The target is a TraB/GumN family protein from the bacterium Myroides. Its binding site is a mostly helical surface with adjoining loops, where leucines and methionines mix with polar and acidic side chains.

Target sequence: MRHLLFLTYFLVFNFGASSAQNTIDKSNLWEISGNGLKESSYLLGTFHLLCETDLQVSEKVLTAIEAVEQIALEVNLVDPNELLSLQDLLVSSTTLSSQLSESEQIEFRTLLQSKYGMDASDVDHMPPFLLMGMLATKNIPCAMAGYDMAILQLGLDKNKNILGLERFKDQIDLTNRIYSAKEVLAQLKEKENAAMDFESMVNAFNQEDIEALYRIVIDPKSLSSEGKRLLLDNRNRMWIEKMVHIMPTASTLFAVGAGHLAGEAGVIALLTEKGFTVQAILN

The starting design, an 87-residue minibinder: MRERRRLLARILRVMIDALPPDDDPDRPLYERLVFPGNLYYAVAALQAQLEEAGDPPFLAEVFSEEERERIRAEGDRLLAEIERANR

This is the structural model for those sequences.
């Protein structure tokens, strides 16, 4: 369960076209300053799900957490209302079977039983992306942990205020527009490439190579143009509008998935467009 | 609402079966909060909702009495920890 919910916030991935020619600094941590701010704020790229043995929070991130008054996550995970909303989000009003042709339903039922020992009728009302996350977690051979959850705990230990940039319901509603039972079936038919894509993303994150991570995330094989617009670009713009009002009131560390940082519509570019100085903090 | 609660009970059974066999209640708060509405918390909340609404015992159809007692205790502990964290 813990690992499954981490996957529901994480974007589906394939390797895409990559260019060797980029100049963006390799860092998950960026300082936001200028534009009338009294104190610096920070932008931190996170990773929702890592093997527990790979989880390390660097000294520069620890320093940034200590420096700020508050931490803003994508969703405020200590808000009781967010926790209560889970019940409304686990049951879809449409069935997975209604999204599939007759032959696809047979494939779905057969593969779900053969690969996972699961009865399709038991999951027929699950939102597609939540089921995809649950199945993906069962394929990973390690104890999973969340980098963003480690950031939350560090903030709580230091008595920082915790904010959310969006609501959990809004994230799930977006994934339901992008993913259907056809994507679950495609995942069930896949043999090997998802595990390699996961390792590539973890490697890019650990190397703080936000450009490489971004290119993996936006690969058309993984994420449609509509998916990129809804799950990345539009969310980034909405976050920016909140961030520009938050930062003047209190120094803040904004912790969002690292795939949101780079690119023309990435958080770094959008903050720069708003007139902020956004500089990498290197090791 | 009643049918939705019945479906939720079945989905929670499936998701809990996907968890590692032993959940350690002494784990740090963030590990238990990492999954908003920890499955145990979600079952405990559903049990309270079913009792308040006077609904059939859908959770008893998929969880043993021992499991439900354990899950309720864990959900209560998580809520208390969330309250302390927000102070």

Every structure and binding change here is a computed prediction, with nothing measured in the lab.

At the outset, the binder's first helix lays L7, L8, I11, V14, M15 and A18 across a patch that includes target L90, V91, H125, M126 and M134. Helix 2 rests against target M149, while helices 3 and 5 meet the stretch around target L83.

## Step 1: Helix 3 and the preceding loop

Checked in silico, F35→Y/A45→V/Q49→E looks like a wash. Valine adds packing against target L84 and Q87, but glutamate gives up a hydrogen bond to that same Q87, so the two may cancel. Neither ring at binder position 35 finds a lasting partner. The starting sequence remains the working design.

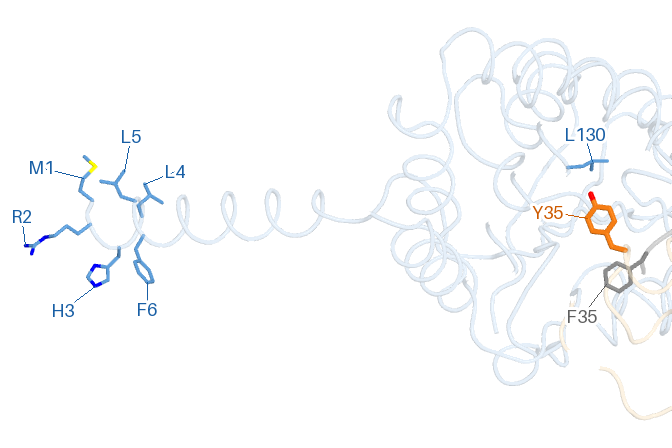
F35→Y, with the old side chain in gray, the new one in orange, and target residues, including F6 and L130, in blue. Only one of the repeated predictions is pictured each time, with dashes for its possible hydrogen bonds; only those that persist from model to model count as bonds in the text.

## Step 2: A methionine in helix 3

With Y40→M in place, the binder is predicted to hold the target more tightly. The tyrosine had no stable contact, whereas flexible methionine reaches target L77. The binder also shifts, bringing its L33 against target L49 and its F35 against target G133, while its Y41 hydrogen-bonds to the target's L77 backbone. Some packing is lost, but the new seating may suit the site better overall. M40 is carried forward.

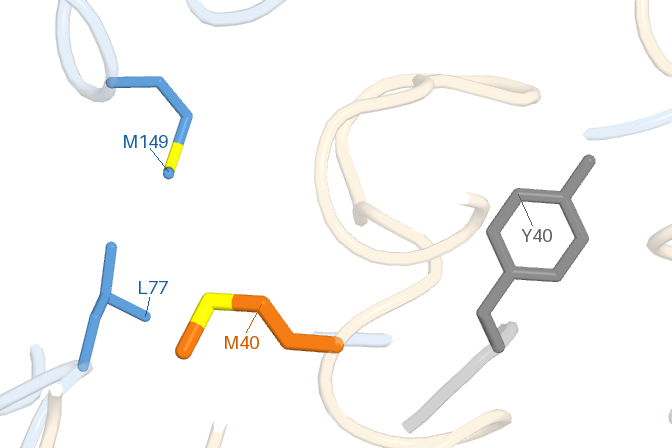
Y40→M near target L77 and M149, with the old binder laid onto the new pose.

## Step 3: Positions 11, 35 and 36

In the I11→E/F35→M/P36→R mutant, predicted binding is sharply diminished. Previously, binder I11 nestled among target V91, H125 and M126, F35 touched target L130 and G133, and P36 met target H48 and L49. The variant cannot be placed reliably, so its contacts are unknown. A charge in the greasy patch around position 11 is one plausible cause. None of these replacements is kept.

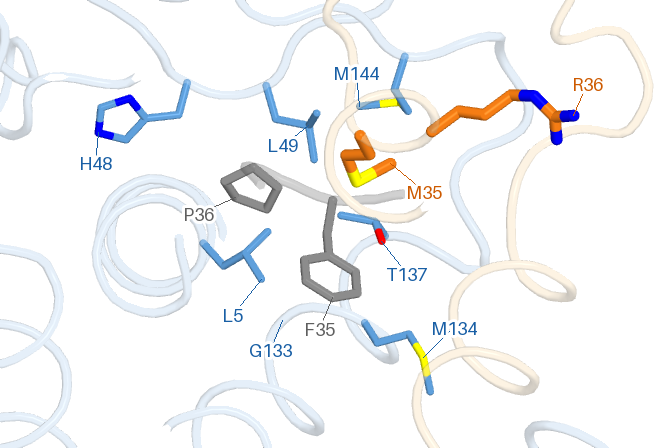
F35→M/P36→R laid onto the earlier pose, with target residues including H48, L49, G133 and M134.

## Step 4: Three larger side chains

Once L19→Y/V34→R/L79→W is introduced, the modelled interaction strengthens. Leucine 19, in a binder loop, had no steady partner, but tyrosine lies against target L49, M134 and M144 and hydrogen-bonds to T137, suiting a ring with a polar tip. Position 34 leaves target M134 and T137 for a salt bridge with E52, packing against A145 and M149, and a backbone hydrogen bond with G146. In helix 5, tryptophan covers target P80, L83 and L84, where leucine only grazed L83.

The pose shifts too, and the credit cannot be divided. All three replacements join the working design.

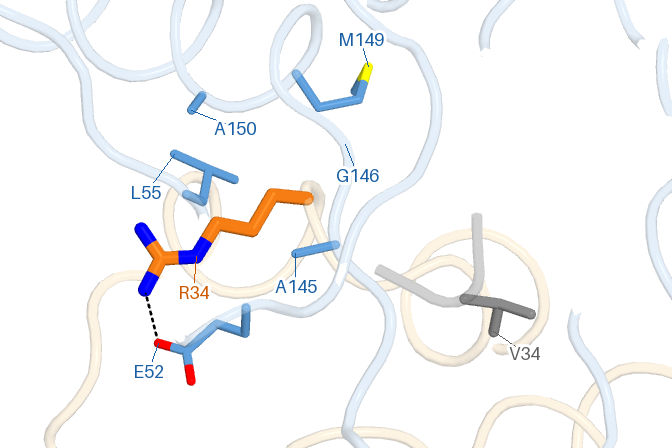
V34→R among target E52, A145, G146 and M149, with the old binder laid onto the new pose.

## Step 5: Positions 12, 35 and 43

On computation, L12→K/F35→Y/V43→L looks like a downgrade. Lysine adds a hydrogen bond to target Q87, and tyrosine adds one to target E52. However, binder positions 43 and 46 stop packing against target Q87, and helix 1 loses contacts with target L90 and V123. The new polar bonds may not repay the disturbed packing. The working design stands.

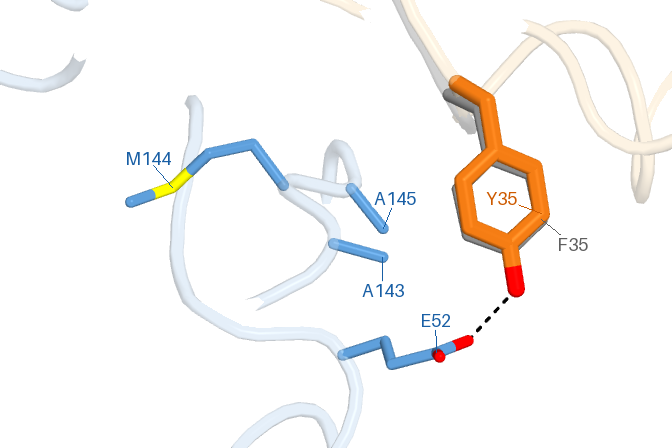
F35→Y beside target E52, A143, M144 and A145.

## Step 6: Changing sizes in helix 1

With I11→F/V14→G, the binder is expected to bind far more loosely. Phenylalanine keeps most of isoleucine's partners but loses target H125. Glycine gives up all of valine's packing against target D122, V123 and M134, and it also tends to destabilize helices. That makes it a natural suspect, though the bulky ring may contribute. Both are discarded.

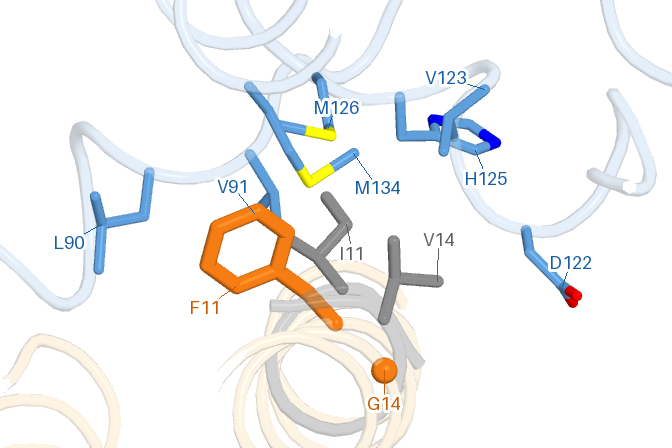
I11→F/V14→G with target L90, V91, D122, V123, H125, M126 and M134.

## Step 7: Positions 35, 47 and 82

The F35→Y/Q47→N/I82→F mutant shows diminished binding in the prediction. Tyrosine again hydrogen-bonds to target E52, and position 47 only brushes target Q87 either way. Phenylalanine 82 keeps target V78 and P80 but loses L83, as does binder W79. A poorer fit for helix 5 could explain the drop, although binder L46 picks up target L83. The working design is unchanged.

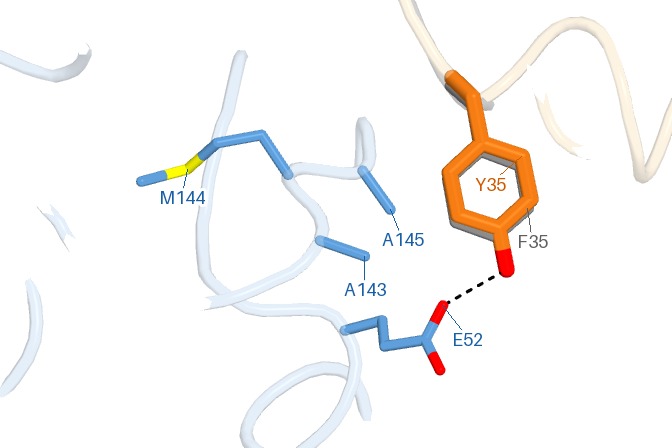
F35→Y in this variant, shown with target E52 and A143 through A145.

## Step 8: Helix 2 and the binder's tail

Once Y30→R/N86→L is introduced, the predicted interaction grows stronger. Arginine preserves tyrosine's packing against target Q153 and L156, then adds a hydrogen bond to the L156 backbone and a salt bridge with D157. Its long stem and charged tip seem well matched to this spot. Leucine 86 loses asparagine's hydrogen bond to the target's V78 backbone and makes only glancing contact, so arginine is the likelier contributor. Both are carried forward.

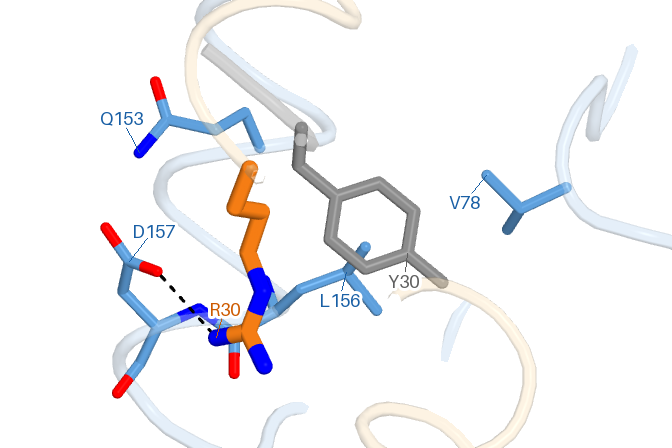
Y30→R with target V78, Q153, L156 and D157.

## Step 9: Two valines

Checked in silico, I11→V/L33→V comes out as a downgrade. The shorter side chain at 11 keeps target M126 but no longer reaches L90, V91 or H125. Position 33 trades target V78 and Q153 for L55, A145, A150 and a backbone bond with G146. Those gains may be too little to offset the thinner packing on helix 1. Neither valine stays.

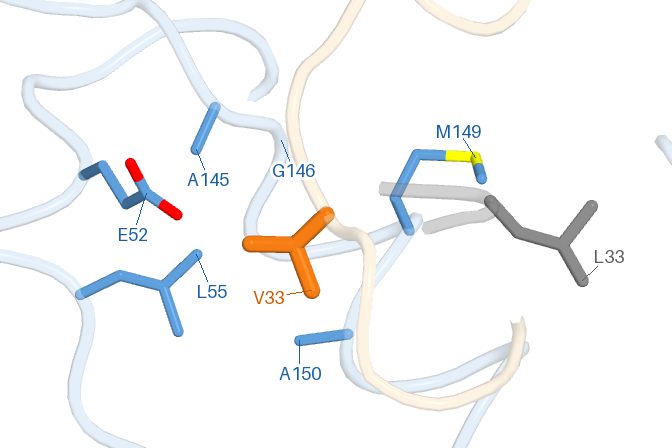
L33→V near target L55, A145, G146 and A150, with the old binder laid onto the new pose.

## Step 10: Either side of helix 2

With R27→M/P36→L, the binder is predicted to grip much more loosely. Methionine cannot keep arginine's salt bridge to target E52, and leucine loses proline's contact with target L49. Proline's rigidity may also help shape the start of helix 3, which could explain why binder I11, Y19 and L33 lose contacts too. The working design keeps R27 and P36.

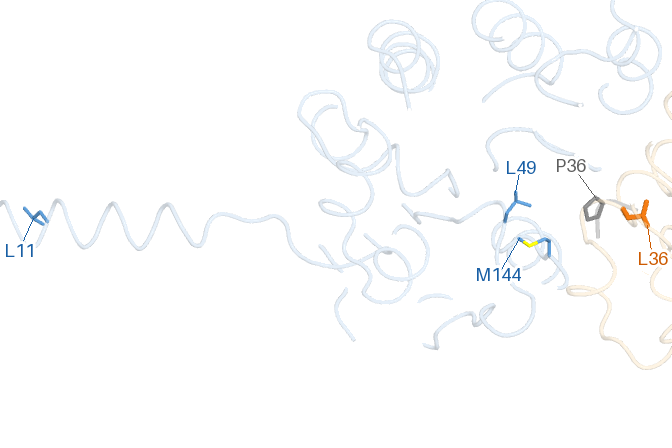
P36→L with target L11, L49 and M144.

## Step 11: Positions 30 and 46

For the R30→Y/L46→R mutant, computed binding is greatly diminished. Tyrosine still lies against target Q153 and L156, but the backbone hydrogen bond and the salt bridge to target D157 disappear. Arginine 46 finds no lasting partner where leucine rested on target Q87, and the pose shifts. Either replacement could be costly, and both are dropped.

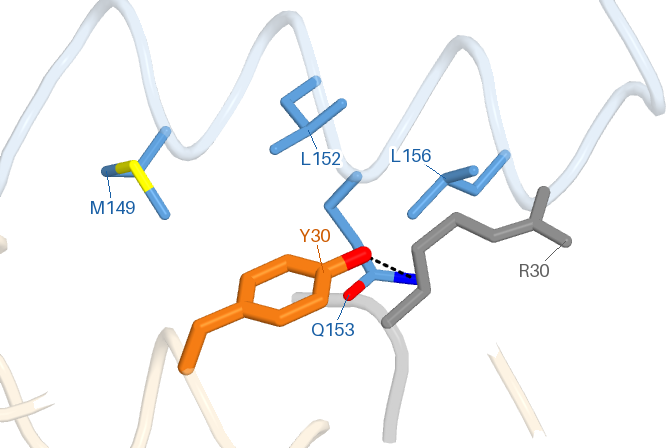
R30→Y near target M149, L152, Q153 and L156, with the old binder laid onto the new pose.

## Step 12: Rearranging charges

Once R27→Q/R30→N/E31→R is introduced, the modelled interaction weakens. The salt bridges to target E52 and D157 both vanish, leaving asparagine 30 touching only target Q153. The new arginine at 31 loses glutamate's contact with that residue and gains none, suggesting that positive charge helps only where it can reach a partner. The working design stays as it is.

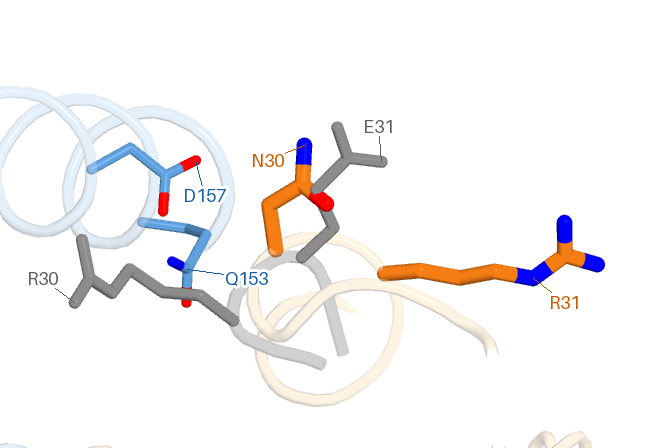
R30→N/E31→R near target Q153 and D157, with the old binder laid onto the new pose.

## Step 13: Valine at position 30

Assessed by computation, R30→V looks like a downgrade. Valine touches target Q153 and hydrogen-bonds to it through the binder's backbone, but reaches neither target L156 nor D157. This lone replacement isolates position 30. Tyrosine, asparagine and valine all lack the salt bridge, supporting the inference that reach and charge matter here. R30 stays.

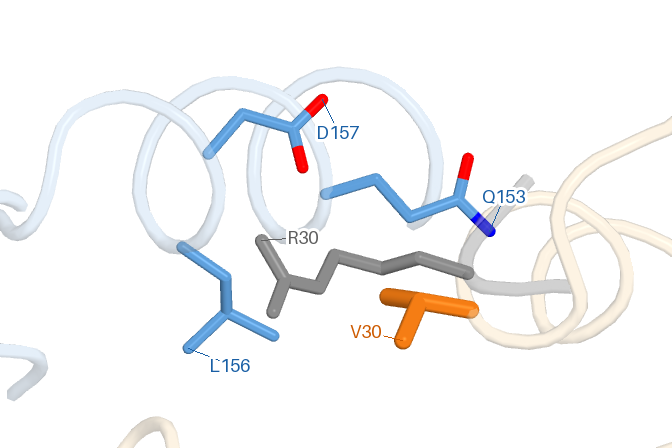
R30→V beside target Q153, L156 and D157.

## Step 14: Positions 33, 34 and 43

With L33→M/R34→Q/V43→F, the binder is expected to bind more loosely. Methionine gives up leucine's packing against target V78 and Q153 and only skims M149. Glutamine keeps the backbone bond with target G146 but loses arginine's hydrogen bond to target Q153. Phenylalanine adds target L83 to valine's contacts, apparently without making up the difference. None is kept.

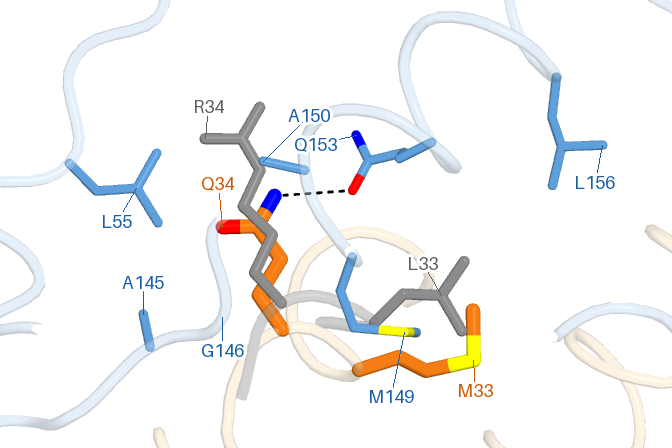
R34→Q/L33→M with target residues including G146, M149, A150 and Q153.

## What this target wants

The best design is the one from step 8, carrying L19→Y/Y30→R/V34→R/Y40→M/L79→W/N86→L. Its predicted binding is far better than the starting design's, and its interface is modelled with confidence.

Final sequence: MRERRRLLARILRVMIDAYPPDDDPDRPLRERLRFPGNLMYAVAALQAQLEEAGDPPFLAEVFSEEERERIRAEGDRLWAEIERALR

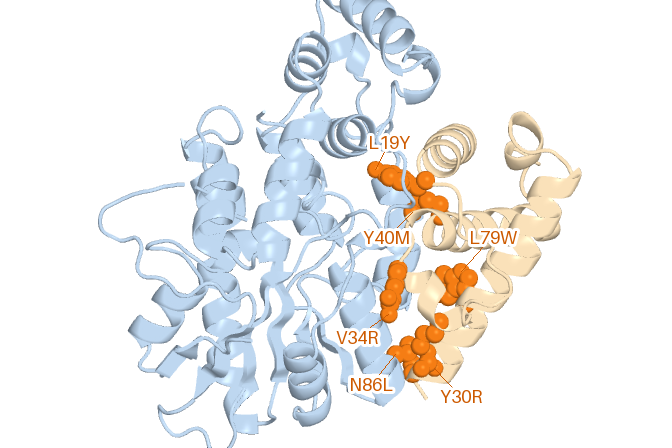
The final complex, with the target in pale blue, the binder in pale orange, and side chains that differ from the start as orange spheres.

The predictions favor a closely fitted hydrophobic face on helix 1, with isoleucine at 11 and valine at 14 covering the patch around target V91, M126 and M134. They also favor a design with aromatics at 19, near target M134 and T137, and at 79, over target P80 and L83. Methionine at 40 helps when introduced alone, perhaps by reseating the binder, though it is not among the final design's main contacts.

On the polar side, the favored binder places arginines at 27 and 30 to meet target E52 and D157. Its R34 ends up hydrogen-bonded to target G146 and Q153, while its L33, F35, P36, V43 and L46 supply nonpolar packing.

Most replacements come in groups, so individual blame is uncertain. Still, the predictions argue against resizing or charging position 11, stripping the side chain from 14, replacing P36, charging 46, or removing the paired arginines. An extra hydrogen bond, such as tyrosine offers at 35, is no guarantee of better predicted binding when packing is lost elsewhere.